The binder, an antibody Fv, covered a largely helical surface of the UPF0235 protein A4E68_00858 from Thermodesulfobacteriota. The site took in a central helix, the loop that follows it, and a helix near the C-terminus bearing both acidic and basic side chains. All structures and binding effects described here were predicted by computation, and none was measured in a laboratory.

Target sequence: MPTLTVRETDRGVAFQIRVLPRSSRCELAGLHGDALKIRITAPPVEGRANEECIRFLSSLLNVKKSDVAIAAGQKSKNKRVTVAGLTPGDILRAIPENFHDGE

Starting design: VH: EVQLVQSGAEVKKPGESLNISCKASGYSSTYFSIAWVRQLPGKGLEWMGIIYFDKSSTRYSPSFQGQVTISADKSISTAYLQWRSLKASDSAVYYCARAFGYSYDLDLWGRGTLVTVSS VL: QSVLTQPPSVSGAPGQRVTISCAGSSSNTLGDRNVYWYQQLPGTAPKLLIYGNEYRPSGVPDRFSGSKSGTSASLAITGLQAEDEADYYCQSGPSRPSGTTVFGTGTKVTVL

The predicted pose of the binder on its target:
């Protein structure tokens, strides 16, 4: 079973997300490979989708929006996200158990 | 599938000790947290504190710091709420609830444990 | 430490819209704090309705919606139904786990 890969960085953590735009609601949607799959309501217009991802993730992780960045893939459904001030364990605690258990 | 099972109702006298429990069943990971919430008769919800199972660390509301002890036994996925010496004012329903991470979204609740303290 | 004030009660007829406010103190704008909403049906444990200001967990009907502005948050219930008669609580606290959270004072919704 694939699991979310969370890498520690100097300022926090990094992980991959896969974005599903134009959904009826914003929610976690499982894994896509080693990436966290996220449904968002925004159209796949660069600025809108990225803003919604940041807002959703900052709410999910209970951090400031300024702590969350799209570090790569601004124009792609496959994005690298960084979150300042958290550990890999903090990310795993914030998602359902079945997303971080590879068995 | 996942559920929180709380220990049964308690009838106690002032000065007695008490330990009530909240067992998380259906979990396969230690990456979760259990919060305790008090509800006095006819009153609203009060946050008491939370324990993070993976770190065995506890955070208390200032109103409850030193009033109760929150602890856990990771080997059986169980959180505890403990009093050294009960007061009549401790009569309430005590809920446990699961939180994810540092979000306080309590998405799964136990049924509550009624504690009655009277002479 | 903020005090989260809610109206003690609100009422509406079936099919109507009701809103419940959740106000922080004048020194706490709620601007950087997540707000959560819970429904407590009589004699039952609370149930999460809204997390992260606006997000509904799976299974919560879309007639429940949350919003937040700088000094307050709001829960709206549209298409009010008899089974919506319950107590509703907001909850908020600081970002990160450095502090604790508090519940609002609670609002009883009566369906007329």
């Amino acid at each position: 079973m694939p699991t979310l890969t969370v890498r520690e960085t100097d300022r926090g953590v990094a992980f991959q997300i896969r974005v599903l735009p134009r959904s009826s609601r914003c929610e976690l949607a499982g894994l896509h490979g080693d990436a966290l799959k996220i449904r968002i309501t925004a159209p796949p217009v660069e600025g809108r989708a990225n803003e919604e991802c940041i807002r959703f993730l900052s709410s999910l992780l209970n951090v400031k929006k300024s702590d969350v960045a799209i570090a790569a893939g601004q124009k792609s459904k496959n994005k690298r996200v960084t979150v300042a001030g958290l550990t890999p364990g903090d990310i795993l605690r914030a998602i359902p158990e079945n997303f971080h258990d590879g068995e | 599938e996942v559920q929180l099972v709380q220990s049964g109702a308690e009838v106690k006298k002032p000065g007695e000790s008490l330990n009530i429990s909240c067992k998380a069943s259906g979990y396969s990971s230690t990456y979760f947290s259990i919060a305790w919430v008090r509800q006095l008769p006819g009153k609203g919800l009060e946050w008491m504190g939370i324990i993070y199972f993976d770190k065995s660390s506890t955070r208390y509301s200032p109103s409850f710091q030193g009033q109760v002890t929150i602890s856990a036994d990771k080997s059986i996925s169980t959180a505890y709420l403990q009093w050294r010496s009960l007061k009549a004012s401790d009569s309430a329903v005590y809920y446990c609830a699961r939180a994810f991470g540092y979000s306080y979204d309590l998405d799964l609740w136990g049924r509550g444990t009624l504690v009655t303290v009277s002479s | 430490q903020s005090v989260l004030t809610q109206p003690p009660s609100v009422s509406g007829a079936p099919g109507q819209r009701v809103t419940i406010s959740c106000a922080g103190s004048s020194s706490n704008t709620l601007g950087d704090r997540n707000v959560y909403w819970y429904q407590q049906l009589p004699g039952t444990a609370p149930k999460l309705l809204i997390y992260g200001n606006e997000y509904r967990p799976s299974g919560v009907p879309d007639r429940f919606s949350g919003s937040k502005s700088g000094t307050s948050a709001s829960l709206a219930i549209t298409g009010l139904q008899a089974e919506d008669e319950a107590d509703y609580y907001c909850q908020s606290g600081p970002s990160r786990p450095s502090g604790t959270t508090v519940f609002g004072t609670g609002t009883k919704v009566t369906v007329l």

Residues are numbered sequentially along each chain, without an antibody numbering scheme. In the starting design, the heavy-chain loops lay mainly against the target's C-terminal region, from Gly89 to His100. The light chain met target Arg55, Phe56 and Ser59 on the central helix, along with loop residues including Cys26, Val63 and Gly85. Both chains reached target Asn62. Each variant was made from, and compared with, the best design at that point, called the parent.

## Heavy-chain G101S

The heavy-chain mutation G101S was predicted to diminish binding sharply. In the parent, this CDR-H3 glycine formed a backbone-to-backbone hydrogen bond with target Arg93, whereas the serine variant could not be placed reliably on the target. Such a close approach of two main chains may leave no room for a side chain, or may require a conformation that glycine adopts most easily.

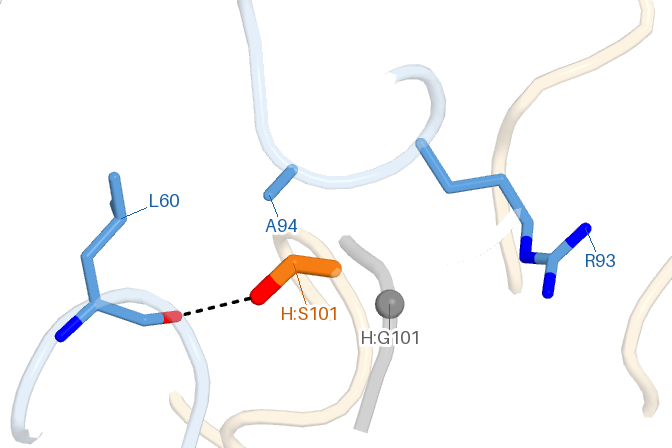
Heavy-chain G101S, with the old residue in gray, the new side chain in orange and target Leu60, Arg93 and Ala94 in blue. Throughout, dashed lines are the polar contacts of just the one model drawn; the description keeps to bonds found in a majority of the models.

## Heavy-chain S28R

Heavy-chain S28R ranked about level with the parent and was not kept. The CDR-H1 serine had only grazed target Glu97. Arginine reached target Asp101 and formed a salt bridge, but neighboring heavy-chain Ser29 lost its packing on target Glu97. The two changes may have offset each other, and exposed salt bridges often contribute little.

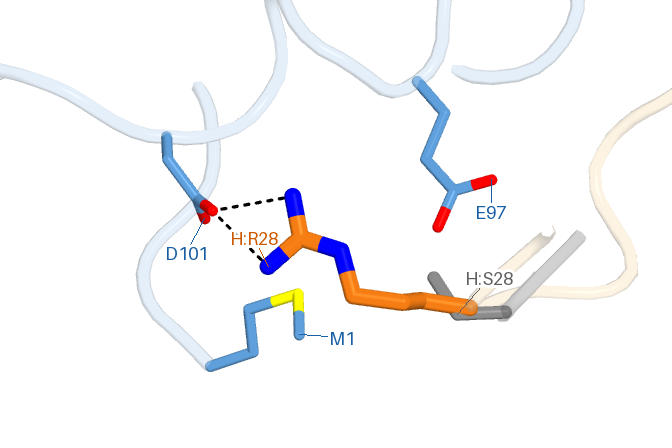
Heavy-chain S28R beside target Met1, Glu97 and Asp101.

## Heavy-chain G101D

With heavy-chain G101D, the design was far less likely to bind, by the model. The glycine's backbone hydrogen bond to target Arg93 gave way to a complex with no dependable arrangement. Because neutral serine had fared similarly, the loss of glycine was a likelier cause than the added charge alone.

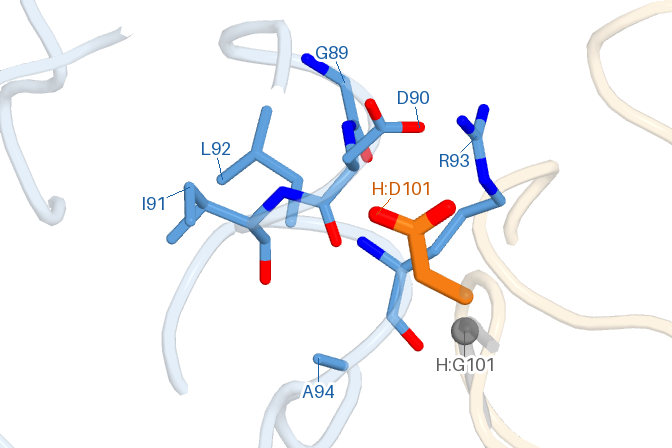
Heavy-chain G101D laid onto the parent's pose, with target residues Gly89 through Ala94.

## Heavy-chain F100R

Heavy-chain F100R was predicted to boost binding greatly, and this variant became the parent. The CDR-H3 phenylalanine had rested against target Arg93, Ala94, Ile95 and Pro96, and of these arginine retained only Ala94. Elsewhere, heavy-chain Tyr52 gained packing on target Arg93, while heavy-chain Ser29 lost its contact with target Glu97. These contacts did not readily explain so large a gain. A flexible, positive side chain may have suited the acidic C-terminal end of the target better than an aromatic ring did.

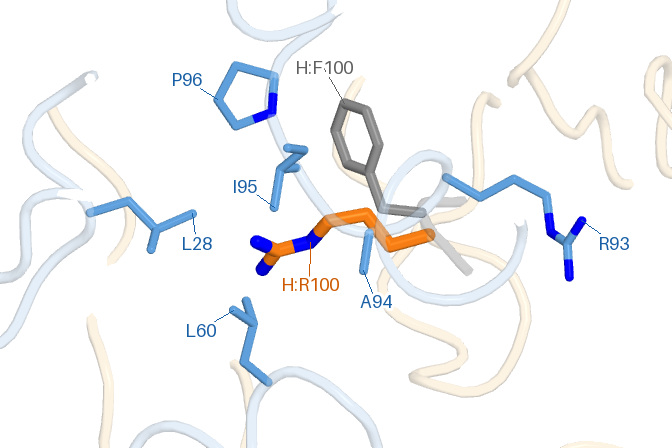
Heavy-chain F100R among target Leu28, Leu60, Arg93, Ala94, Ile95 and Pro96.

## Heavy-chain Y104H + light-chain Y55F

The variant carrying heavy-chain Y104H + light-chain Y55F ranked worse. Heavy-chain Tyr104 had brushed target Asn62, and histidine made no lasting contact. Light-chain Phe55 kept the tyrosine's packing on target Cys26, Phe56 and Ser59 but, lacking the hydroxyl, merely lay against target Arg55 instead of hydrogen bonding to it. That bond may have mattered, although the two mutations were not separated.

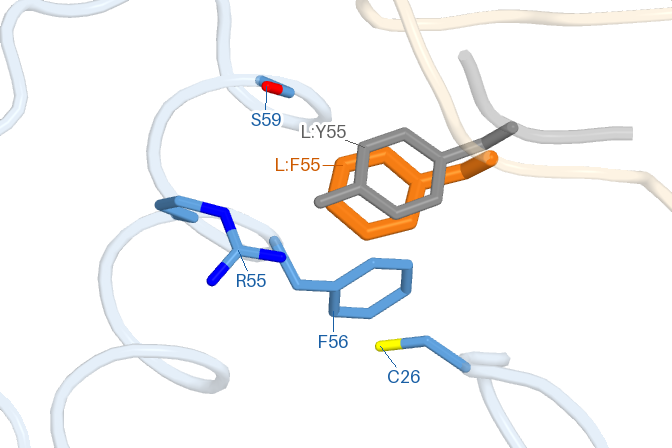
Light-chain Y55F with target Cys26, Arg55, Phe56 and Ser59.

## Light-chain N34F

Light-chain N34F left predicted binding essentially unchanged, so the parent stayed. The CDR-L1 asparagine had hydrogen bonded to target Asn62, while phenylalanine spread across target Ser58, Ser59 and Asn62. The broader packing plausibly made up for the lost polar contact.

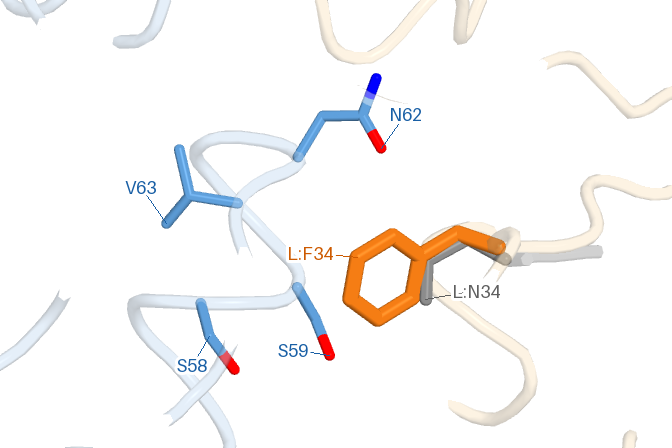
Light-chain N34F near target Ser58, Ser59, Asn62 and Val63.

## Light-chain N34Q + S95Q

Together, light-chain N34Q + S95Q were predicted to diminish binding. Gln34 exchanged the hydrogen bond to target Asn62 for one to target Ser59 and packed against both residues. In CDR-L3, Ser95 had lightly touched target Asn62 and Lys64, but Gln95 found no stable partner. The longer amides may have fitted this loop poorly, though neither could be blamed individually.

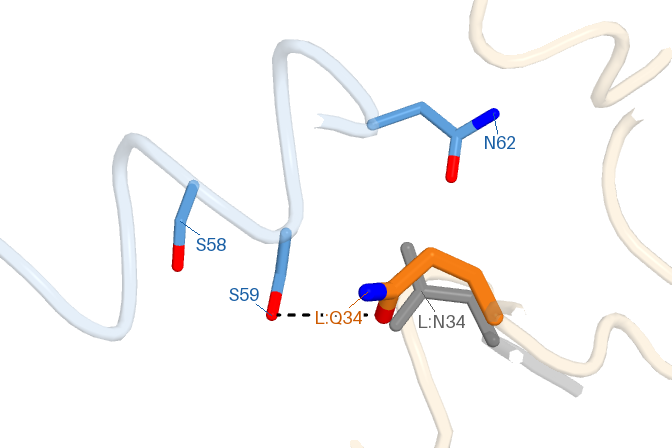
Light-chain N34Q beside target Ser58, Ser59 and Asn62.

## Heavy-chain D54Q + light-chain Y36F

Heavy-chain D54Q + light-chain Y36F ranked far worse than the parent. Asp54 in CDR-H2 had packed against target Arg93 and formed a salt bridge with it, while light-chain Tyr36 had only skimmed target Asn62. The variant yielded no trustworthy bound structure. Removing the charge that paired with Arg93 was a plausible cause, but loss of the tyrosine hydroxyl could also have contributed.

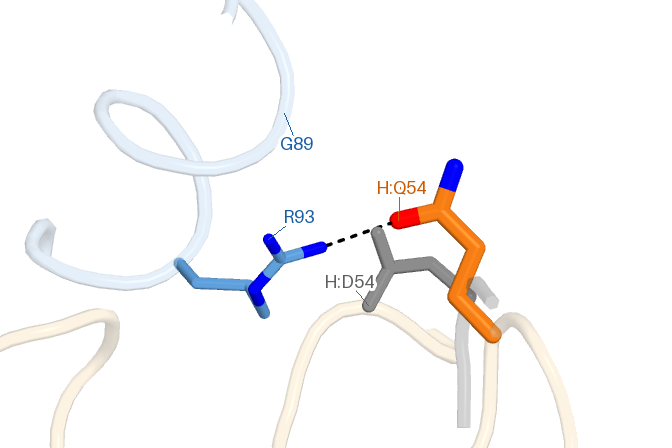
Heavy-chain D54Q with target Gly89 and Arg93.

## Heavy-chain R100F + S103Q

By the model, heavy-chain R100F + S103Q made binding much less likely. The restored phenylalanine added target Ile95 and Pro96 to the arginine's contact with Ala94. Gln103 packed on target Asn62, which serine had scarcely reached. Heavy-chain Ser29 and Gly101 gained backbone hydrogen bonds to target Glu97 and Arg93, respectively, while heavy-chain Tyr102 lost its bond to target Asn62. Despite the added contacts, the outcome was consistent with undoing the earlier F100R gain, and the share of S103Q remained unknown.

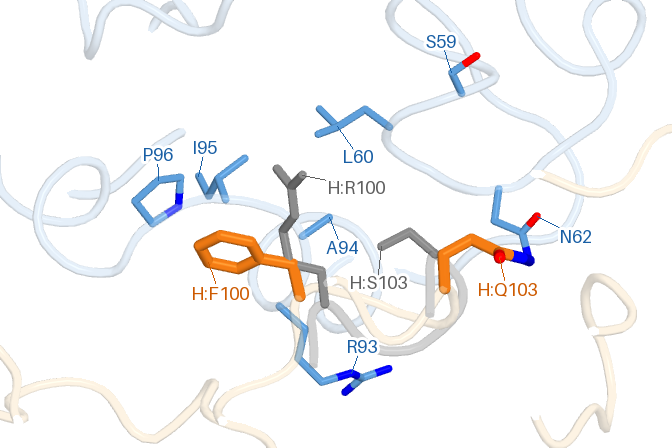
Heavy-chain R100F + S103Q with target Ser59, Leu60, Asn62 and Arg93 through Pro96.

## Heavy-chain Y102F

Heavy-chain Y102F made no appreciable difference to the ranking and was not carried forward. Phenylalanine preserved the backbone hydrogen bond to target Asn62 and the packing on Asp90, and it also met target Leu86. The hydroxyl therefore appeared dispensable, with the ring and main chain supplying the contacts.

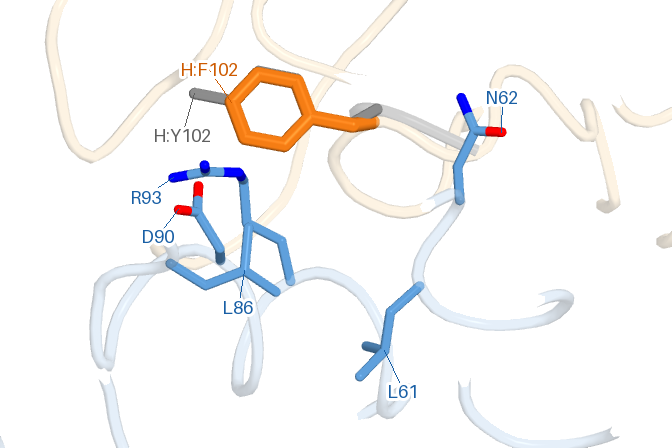
Heavy-chain Y102F among target Leu61, Asn62, Leu86, Asp90 and Arg93.

## Light-chain G52L

A large drop in binding was predicted for light-chain G52L. The CDR-L2 glycine had made only marginal contact with target Ser59, yet with leucine the model found no convincing placement for the binder. The branched side chain may have crowded the target's central helix or distorted its own loop.

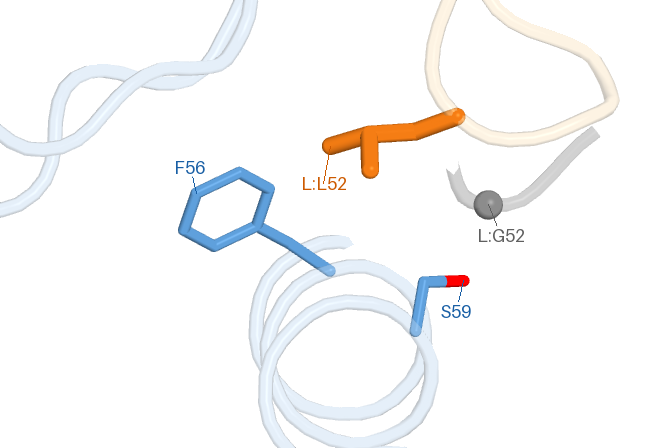
Light-chain G52L next to target Phe56 and Ser59.

## Heavy-chain R100P

The heavy-chain R100P variant ranked much worse. The arginine's packing on target Ala94 was replaced by a main-chain hydrogen bond with the backbone of the same residue. Like phenylalanine, proline lacks arginine's charge and flexibility, which may explain why both fared poorly here. Its ring could also have constrained CDR-H3.

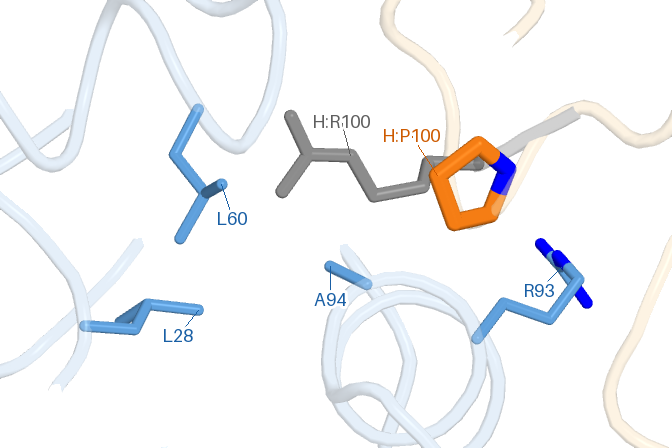
Heavy-chain R100P with target Leu28, Leu60, Arg93 and Ala94.

## Heavy-chain Y104S

With heavy-chain Y104S, the design was about as likely to bind as the parent, by the model, and the parent was retained. Tyrosine and serine both sat at the fringe of target Asn62. Heavy-chain Tyr102 lost its backbone hydrogen bond to target Asn62 and its packing on Asp90, and the contacts did not reveal why this carried no evident cost.

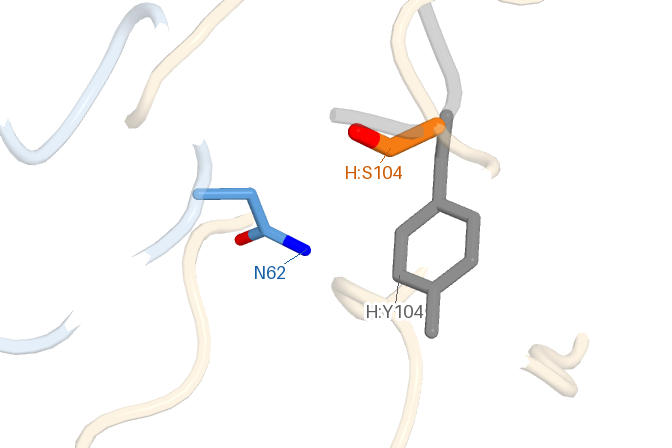
Heavy-chain Y104S beside target Asn62.

## Light-chain P97F

Light-chain P97F was predicted to diminish binding. Neither proline nor phenylalanine contacted the target consistently, but heavy-chain Lys55 lost a salt bridge with target Asp90. The effect was presumably indirect, perhaps because proline helped to hold CDR-L3 in a shape that supported the wider interface.

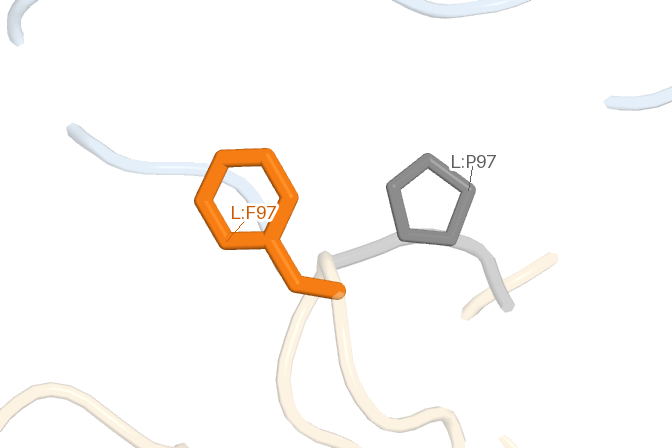
Light-chain P97F, with the parent laid onto the variant's pose and no target residue near enough to be drawn.

## Heavy-chain Y104W + D105Q

Heavy-chain Y104W + D105Q ranked better and became the parent. Tryptophan, like tyrosine, only grazed target Asn62, and neither residue at position 105 engaged the target steadily. The new contacts arose at heavy-chain Arg100, which gained a hydrogen bond to the backbone of target Ile95 and a salt bridge with target Glu97. Removing a nearby negative charge may have freed the arginine, or the larger ring may have repositioned the loop, but neither mutation was tested alone.

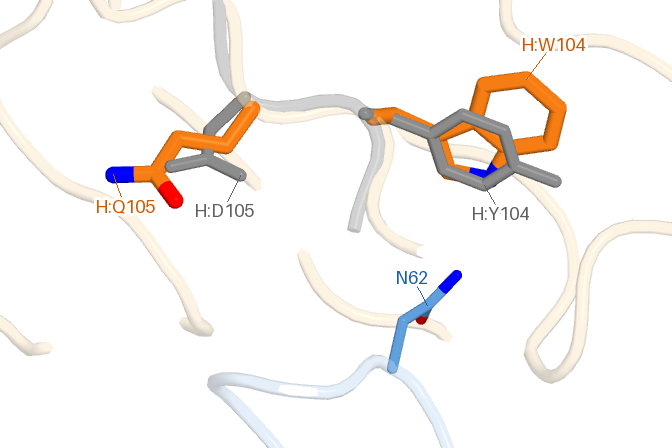
Heavy-chain Y104W + D105Q with target Asn62.

## Light-chain S95R

Light-chain S95R was predicted to boost binding and was kept. In this parent, the serine packed against target Val63. Arginine retained that contact, added packing on target Asn62, and hydrogen bonded to the backbones of target Ser58 and Val63. Carbonyl groups are often exposed where a helix ends, so a long, positive hydrogen-bond donor probably suited this spot.

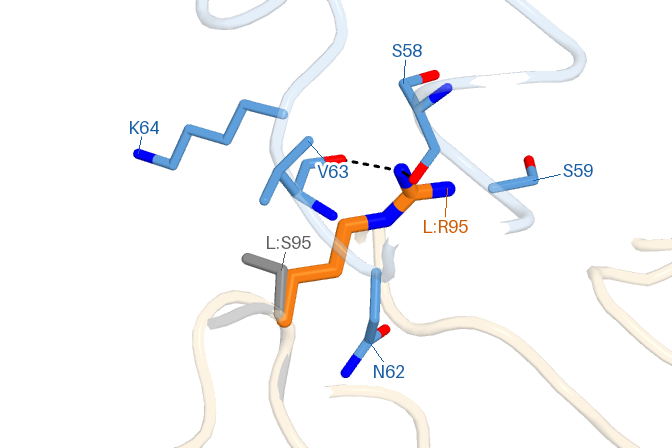
Light-chain S95R among target Ser58, Ser59, Asn62, Val63 and Lys64.

## The resulting design and the target's preferences

The best design combined heavy-chain F100R + Y104W + D105Q with light-chain S95R. It ranked far better than the starting design, and its interface was predicted with confidence.

Final design: VH: EVQLVQSGAEVKKPGESLNISCKASGYSSTYFSIAWVRQLPGKGLEWMGIIYFDKSSTRYSPSFQGQVTISADKSISTAYLQWRSLKASDSAVYYCARARGYSWQLDLWGRGTLVTVSS VL: QSVLTQPPSVSGAPGQRVTISCAGSSSNTLGDRNVYWYQQLPGTAPKLLIYGNEYRPSGVPDRFSGSKSGTSASLAITGLQAEDEADYYCQSGPRRPSGTTVFGTGTKVTVL

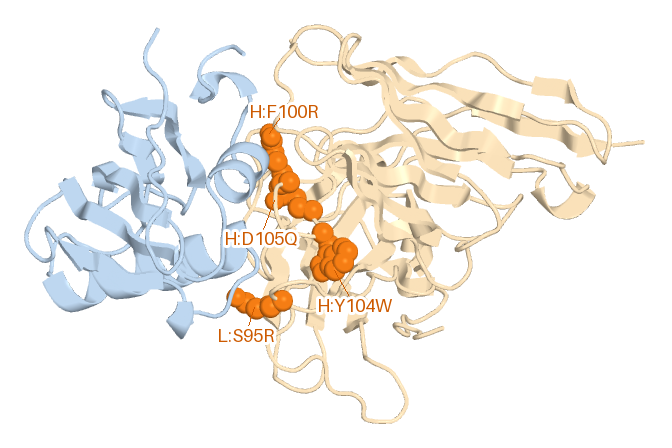
The whole final complex, with the target in pale blue, the binder in pale orange and the side chains that differ from the start as orange spheres.

Against the target's C-terminal region, the predictions favored complementary charges and a close backbone approach. Heavy-chain position 100 did best as arginine, which reached target Ile95 and Glu97 once Trp104 and Gln105 accompanied it. Heavy-chain Gly101 bonded to the backbone of target Arg93, and heavy-chain Asp54 and Lys55 paired with target Arg93 and Asp90, respectively. Either tyrosine or phenylalanine served at heavy-chain position 102.

At the central helix and the loop after it, the predictions favored arginine at light-chain position 95, which joined light-chain Arg96 in bonding to the target backbone. Light-chain position 34 accepted asparagine or phenylalanine, and light-chain Tyr55 offered both a ring for packing and a hydroxyl for target Arg55.

The predictions argued against adding side chains at heavy-chain Gly101 or light-chain Gly52, placing phenylalanine or proline at heavy-chain position 100, and replacing light-chain Pro97 with phenylalanine. More tentatively, since the evidence came from paired mutations, they favored keeping the charge of heavy-chain Asp54 and the hydroxyl of light-chain Tyr55.